Shaping a minibinder against an HTH gntR-type domain-containing protein

The target is an HTH gntR-type domain-containing protein from unclassified Anaerotruncus.

Target sequence: MLKTAPLQIRAYEHLREMIEENQLEDGVIYSETRLAKEIGVSRTPMRDALQKLEQEGLIEILPSRGFQLQAITPERIQKNNQVRSALECYSAVVLTRNFRTPKAQESIRRLGELLGLQRKVFEEDGEISEFVRYDLQFHRTVVESLENEELSKLFCNHVYCIQKLASKSLLHTGRLEATLREHTAIYDAIRTGDLLNIYDITMQHMEITTEINLIDLKEG

Starting binder: SPTPKEIRVAAKVLVLSIKSQIQWLERRMPSEEVEEEKRELEELSEELEKIDPKDGKALRKLAKKLQKLLKRVFKLVRKVEKAMQ

This is the structural model for those sequences.
């Protein structure tokens, strides 16, 4: 059977999945030629995929050497988290305003499910990577509840940073339970239509997350 | 075994986690009911800034105090959450 997506798209999606699942290491230069072979594409579609990933800020192409993950700097953390805050706080407010609609209720149900999954990982001493995955899905669900593909695309550009930074921050003593409580506060405000508090609750979570990310990078 | 630098980072994160939970409590109860916890957090945070960054024993003692404060704050949050149903 031949399922043929354009080769550039298959190469792009394969590499993006590797990045999002933390399968590439910081500071390692990867062979364009070797990965093209693994994906089953020639040089041209592989080059095109890498250029798109570089344009999106995920990798850095090193001429004649290969490519590596784009560095996460304190400036990048601040800028990414500002964009993330704008998207998520706005989305949380809209979802809260519309909380009674059937569409909003679907998203609210999903948020409750994700909280349950995060709580289970915490209570059963499960893998941190599972908690990180559910953490990402919680934030993604808030943004995607608006059913605006342009907002969803903007959020997707920050998934790598979100996952990588959360993987480090959530290892600190007390952060899993604190994050569960912070997410629960957001969820409760949304499901009860608490327009008075939803912006501040969501922004405070983002601000504390940003500060921890900067501490981990600058001092860690 | 963590280095003094790693302990200091962990202590800073504990301060932020406690702050987030106190903010949650302040939305649900009068400020005077969490005033002791707020004062203790401020005192421990100031102590953290004054400790010699290389003094691992002092940093470990402070981190334990912060962990105890966080546990107390979590208990308060859980009690309030149960009351809200």
């Amino acid at each position: 059977m031949l399922k043929t997506a354009p080769l550039q798209i298959r190469a792009y999606e394969h590499l993006r999945e590797m990045i999002e699942e933390n399968q590439l290491e910081d500071g390692v230069i990867y062979s364009e030629t070797r990965l093209a072979k693994e994906i089953g594409v020639s040089r041209t579609p592989m080059r095109d995929a890498l250029q798109k990933l570089e344009q999106e800020g995920l990798i850095e192409i090193l001429p004649s050497r290969g490519f590596q993950l784009q560095a996460i700097t304190p400036e990048r953390i601040q800028k990414n988290n500002q964009v993330r805050s704008a998207l998520e706080c706005y989305s949380a407010v809209v979802l809260t305003r519309n909380f009674r609609t059937p569409k909003a209720q679907e998203s609210i149900r999903r948020l409750g499910e994700l909280l349950g999954l995060q709580r289970k990982v915490f209570e059963e001493d499960g893998e941190i990577s599972e908690f990180v995955r559910y953490d990402l899905q919680f934030h993604r669900t808030v943004v995607e509840s608006l059913e605006n593909e342009e907002l969803s695309k903007l959020f997707c550009n920050h998934v790598y940073c979100i996952q990588k930074l959360a993987s480090k921050s959530l290892l600190h003593t007390g952060r899993l339970e604190a994050t569960l409580r912070e997410h629960t506060a957001i969820y409760d405000a949304i499901r009860t239509g608490d327009l008075l508090n939803i912006y501040d609750i969501t922004m405070q979570h983002m601000e504390i997350t940003t500060e921890i990310n900067l501490i981990d990078l600058k001092e860690g | 075994s963590p280095t003094p630098k790693e302990i200091r980072v962990a202590a800073k994160v504990l301060v932020l986690s406690i702050k987030s939970q106190i903010q949650w409590l302040e939305r649900r109860m009068p400020s005077e009911e969490v005033e002791e916890e707020k004062r203790e957090l401020e005192e421990l945070s100031e102590e953290l800034e004054k400790i010699d960054p290389k003094d691992g024993k002092a940093l470990r003692k402070l981190a334990k105090k912060l962990q105890k404060l966080l546990k107390r704050v979590f208990k308060l949050v859980r009690k309030v959450e149960k009351a809200m149903q």

Every structure and outcome here comes from computer prediction, not from experiment.

What happens when the starting design, the first baseline, takes V9N, S20R, Q23E and E81D together? In binder helix 1, Val9 rests against target Ile215 and Glu219, Ser20 hydrogen-bonds to Glu182, and Gln23 touches Gln204; in helix 3, Glu81 forms a salt bridge with target Arg181. Computed binding goes down. Asn9 and Asp81 keep their partners, but Arg20 trades Glu182 for target Glu211 and the Gln204 backbone, and Glu23 makes no lasting contact. The binder also shifts, and no single edit can be blamed.

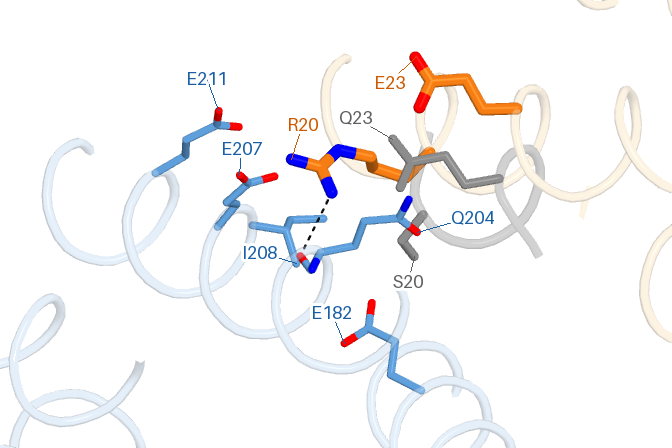
S20R and Q23E near target Glu182, Gln204 and Glu211, with old side chains gray, new ones orange and target residues blue. Here and below, any dashes link polar atoms that lie close in one sampled model; the discussion ignores those that don't recur across predictions.

What does E81H do alone? Binder Glu81 lies against target Arg181 and pairs with its charge. The mutant is predicted to bind much worse. His81 turns to target Thr184 and Asp188 instead, and a largely neutral ring probably cannot make up for the lost salt bridge.

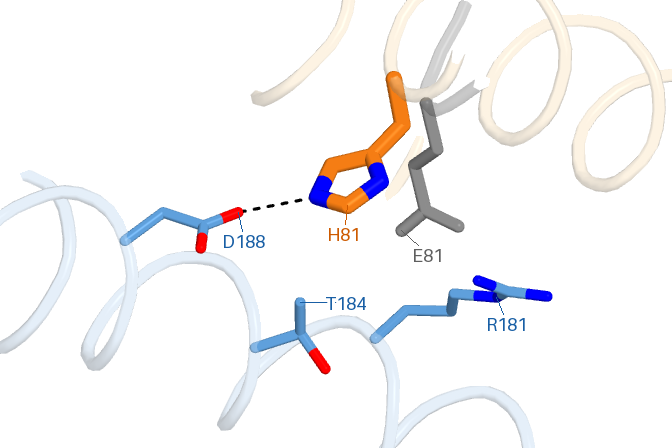
E81H with target Arg181, Thr184 and Asp188.

How does Q21F fare? Gln21, in binder helix 1, also leans on target Arg181. Computed binding falls sharply. Phe21 reaches target Glu177, Ala178 and Arg181, but helix 3 loses several contacts, including the salt bridge from binder Arg78 to Glu177. The ring may crowd a patch that helix 3 already occupies.

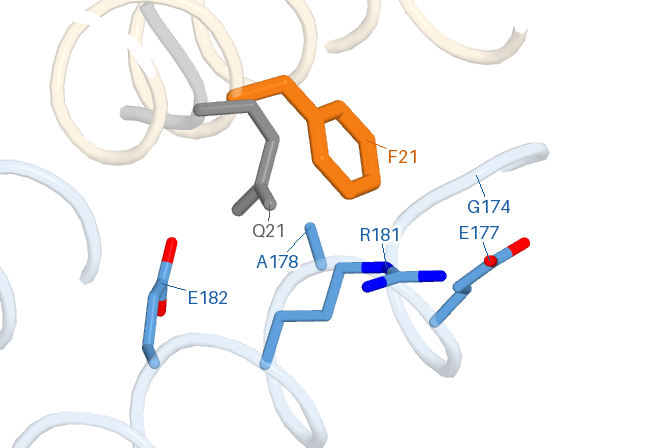
Q21F with target Glu177, Ala178 and Arg181.

What about K5Q, near the start of helix 1? Binder Lys5 lies along target Glu219 and hydrogen-bonds to its backbone. The edit is predicted to improve binding, and this mutant becomes the baseline. Gln5 keeps the hydrogen bond but not the packing, and binder Gln67 leaves target Thr173, so the contacts do not explain the gain.

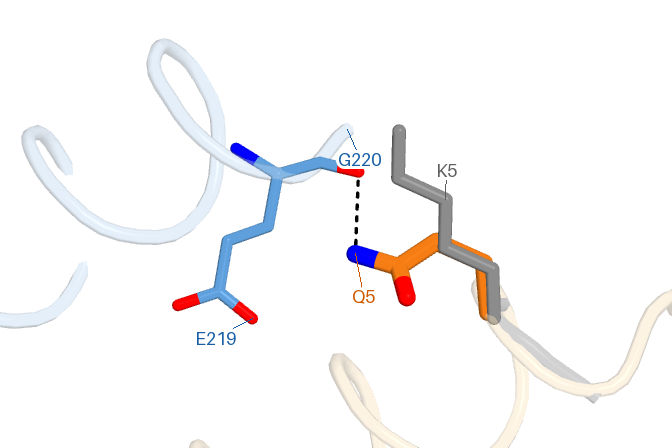
K5Q beside target Glu219 and Gly220.

How does the new baseline respond to E81T? Binder Glu81 still has its salt bridge to target Arg181. Computed binding drops steeply. Short, uncharged Thr81 finds no stable partner, which, as with histidine, suggests that the negative charge matters here.

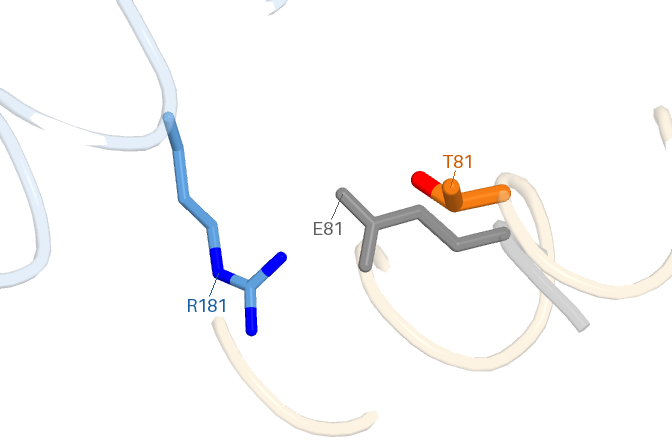
E81T near target Arg181.

What comes of combining R8V, V13F, S17G and E81R? Binder Arg8 grazes target Glu219, Val13 nestles among His172, Arg175 and Ile212, Ser17 hydrogen-bonds to Arg175, and Glu81 pairs with Arg181. This mutant is predicted to bind far worse, and it has no reliable placement on the target. Crowding by Phe13, a lost hydroxyl at 17 and repulsion between Arg81 and target Arg181 are all plausible but cannot be separated.

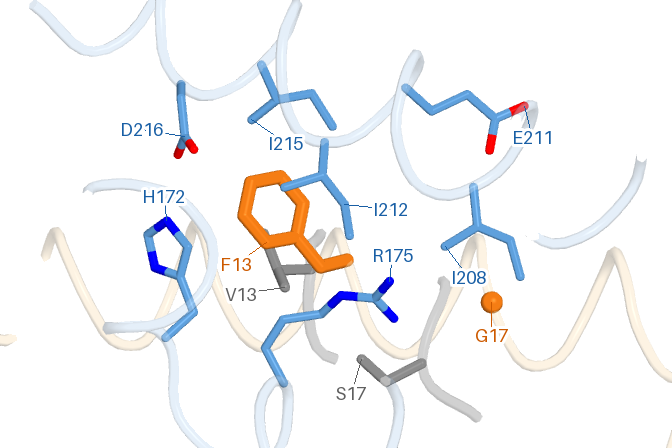
V13F and S17G with target His172, Arg175 and Ile212.

What is the effect of R27T? Binder Arg27, farther along helix 1, lies against target Ile201 and hydrogen-bonds to Gln204. It is predicted to impair binding. Thr27 holds neither contact, probably because it is too short, and a contact gained between binder Trp24 and target Ala185 does not compensate.

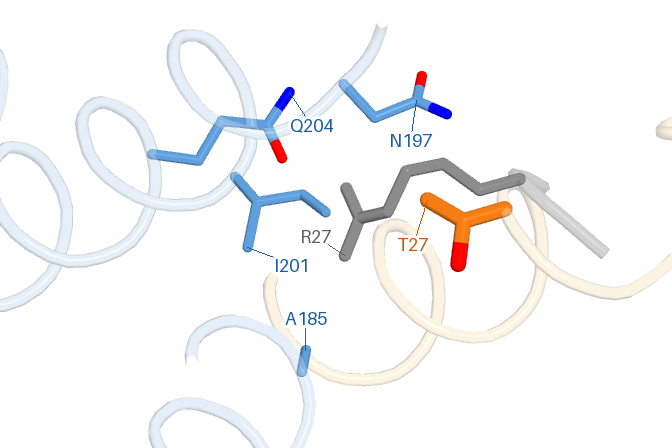
R27T with target Ile201 and Gln204.

Which way does R78F move things? Binder Arg78, in helix 3, forms a salt bridge with target Glu177 but sits near the like charge of Arg181. Computed binding goes down a long way. Phe78 only brushes Arg181, so the salt bridge seems to be worth more than relief from the repulsion.

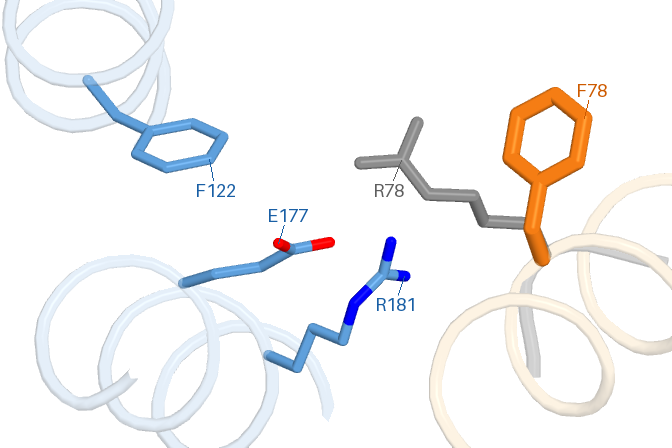
R78F with target Glu177 and Arg181.

How do A10L, S20A, F74S and R78K act together? Binder Ala10 just reaches target His172, Ser20 hydrogen-bonds to Glu182, Phe74 covers Glu177 and Ala178, and Arg78 pairs with Glu177. The set is predicted to impair binding severely, and the binder's position becomes uncertain. Removing the hydroxyl at 20 or the ring at 74 could contribute, though neither is isolated here.

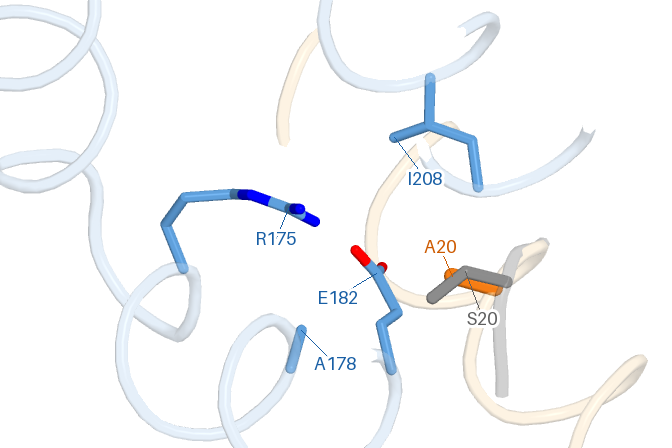
S20A with target Arg175, Ala178, Glu182 and Ile208.

What follows from L16K? Leu16, midway along binder helix 1, sits against target Glu211 and Ile212. The mutant is predicted to bind much worse. Lys16 keeps those neighbours, adds Ile215 and even forms a salt bridge with Glu211, while binder Val13 and Gln23 lose contacts. Placing a charge among isoleucines probably costs more than the ion pair returns.

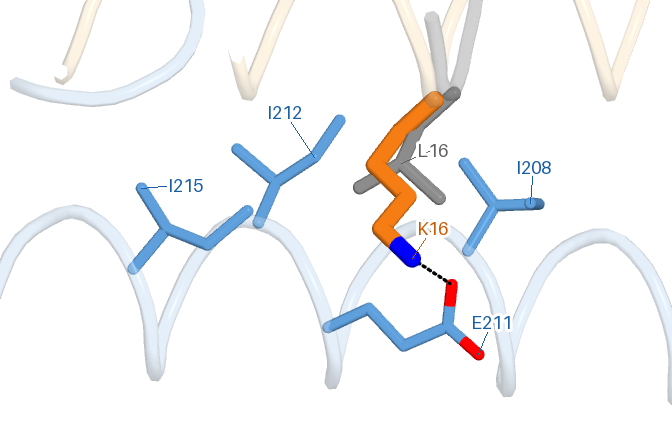
L16K with target Glu211, Ile212 and Ile215.

What if L16R, R27K, F74M and E81R arrive at once? Binder Leu16 touches target Glu211 and Ile212, Arg27 meets Ile201 and Gln204, Phe74 covers Glu177 and Ala178, and Glu81 pairs with Arg181. Computed binding plunges, and no trustworthy arrangement emerges. A charge at 16 and the loss of the acid at 81 echo earlier single edits, but each edit's share is unknown.

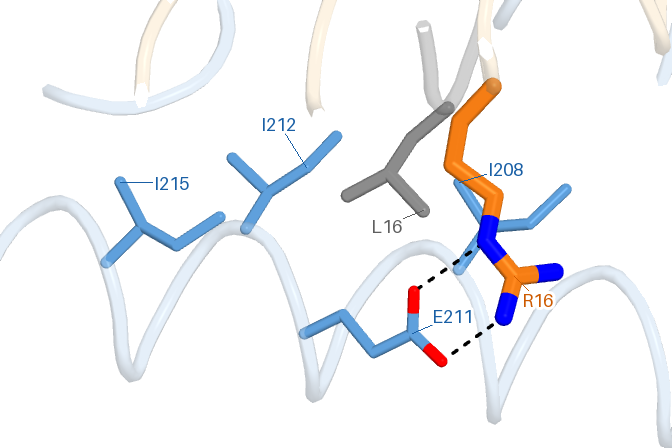
L16R with target Ile208, Glu211, Ile212 and Ile215.

And F74M by itself? The ring of binder Phe74 lies over target Glu177 and Ala178. This edit is predicted to impair binding greatly. Met74 only skims Glu177 and Arg181, and binder Val13 and Ser17 both lose target Arg175. A broad, rigid ring probably seats the binder in a way that a flexible hydrophobic chain cannot.

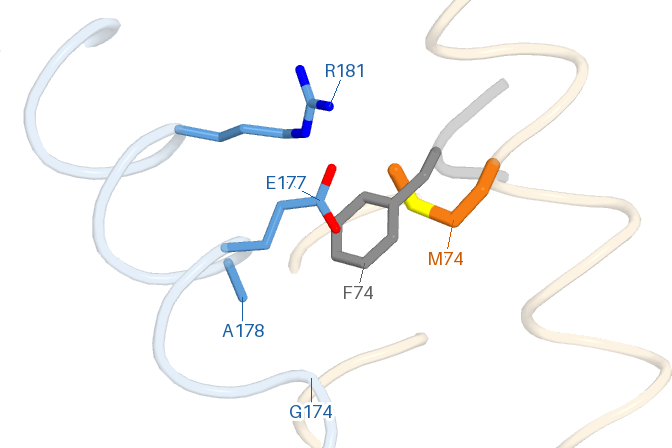
F74M with target Glu177, Ala178 and Arg181.

What difference does S17T make? The hydroxyl of binder Ser17 hydrogen-bonds to target Arg175. Computed binding goes up, and the baseline now carries both K5Q and S17T. Thr17 keeps the bond and also presses against Arg175, while binder Trp24 gains contact with target Arg181. The extra methyl group likely adds packing without sacrificing the polar interaction.

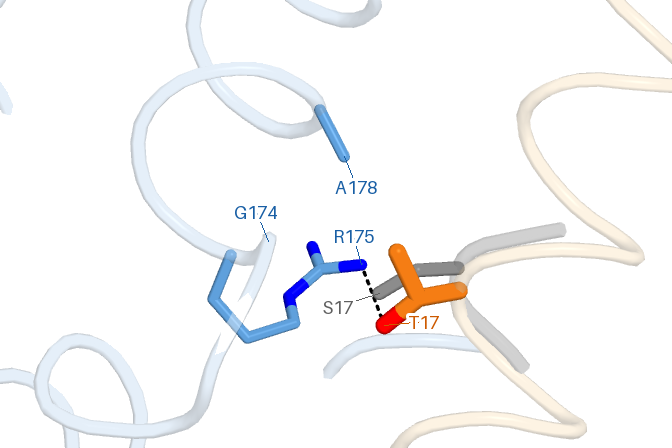
S17T with target Gly174, Arg175 and Ala178.

Where does L16F lead? In this baseline, binder Leu16 contacts target Ile208, Glu211 and Ile212. Computed binding is essentially unchanged, so leucine stays. Phe16 adds target Ile215, and binder Lys19 reaches Ile208, with no clear benefit. Taken with the lysine result, this suggests that hydrophobic character matters more here than exact size.

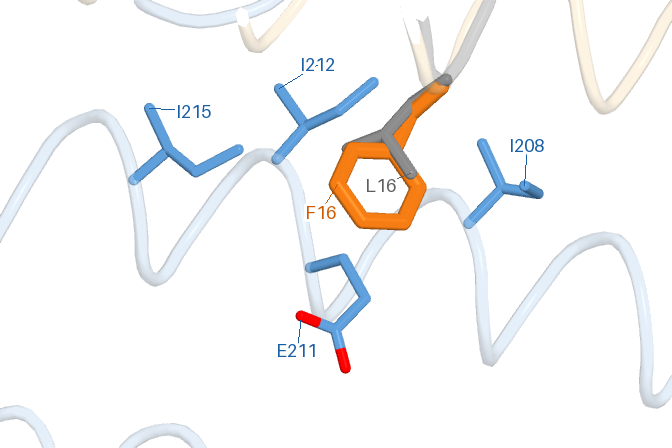
L16F with target Ile208, Glu211, Ile212 and Ile215.

What results from Q5K, R8M, T17S and Q23F together? Binder Gln5 lightly touches target Glu219, Arg8 forms a salt bridge with it, Thr17 bonds to and rests on Arg175, and Gln23 grazes Gln204. The mutant is predicted to bind better and becomes the baseline. Lys5 lies against Glu219, Met8 has no lasting partner, Ser17 keeps the hydrogen bond, and Phe23 spreads over target Asp200, Ile201 and Gln204. Binder Trp24 trades target Arg181 for Ala185 and Ile201, Gln21 bonds to Glu182, and Arg27 leaves Ile201 and Gln204. The wider packing around Phe23 is a plausible cause, but no mutant tests that edit alone.

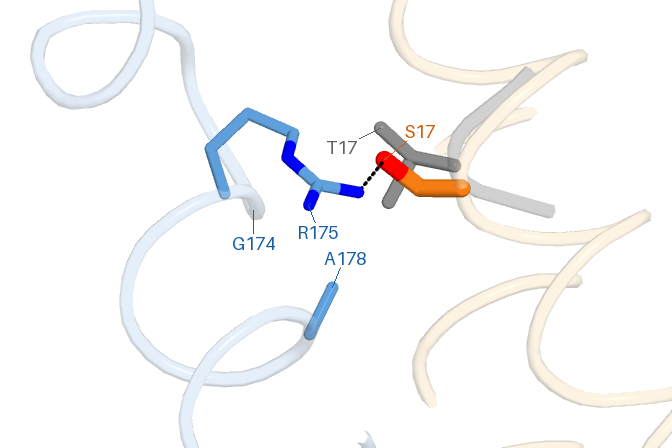
T17S with target Gly174, Arg175 and Ala178.

That mutant is the best design overall, confidently modelled and predicted to bind far better than the start. Because positions 5 and 17 have reverted, it differs from the start only by R8M and Q23F.

Final binder: SPTPKEIMVAAKVLVLSIKSQIFWLERRMPSEEVEEEKRELEELSEELEKIDPKDGKALRKLAKKLQKLLKRVFKLVRKVEKAMQ

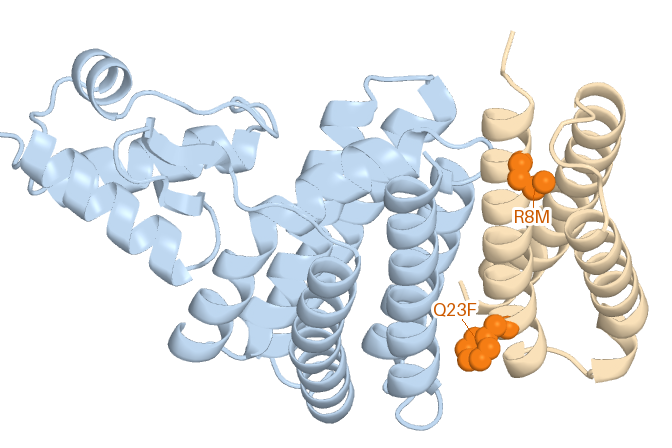
The whole final complex, with the target pale blue, the binder pale orange and the side chains that differ from the start as orange spheres.

On helix 1, the predictions favor a hydrophobic residue at binder position 16, leucine or phenylalanine, against target Ile208 and Ile212. They favor a small hydroxyl side chain at 17 for target Arg175 and a long arginine at 27, which finally pairs with target Asp200. Phenylalanine at 23, over target Ile201, belongs to the best design, although its own contribution is unproven. Binder Val13 and Ser20 keep their contacts but are never edited singly, while positions 5 and 8 appear more forgiving.

On helix 3, the predictions favor binder Phe74 over target Glu177 and Ala178, with a pair of salt bridges: binder Arg78 to target Glu177, and binder Glu81 to target Arg181. They argue against a positive charge at 16, a bulky ring at 21, threonine at 27, methionine at 74, and giving up either of those salt bridges, even when the replacement makes new contacts of its own.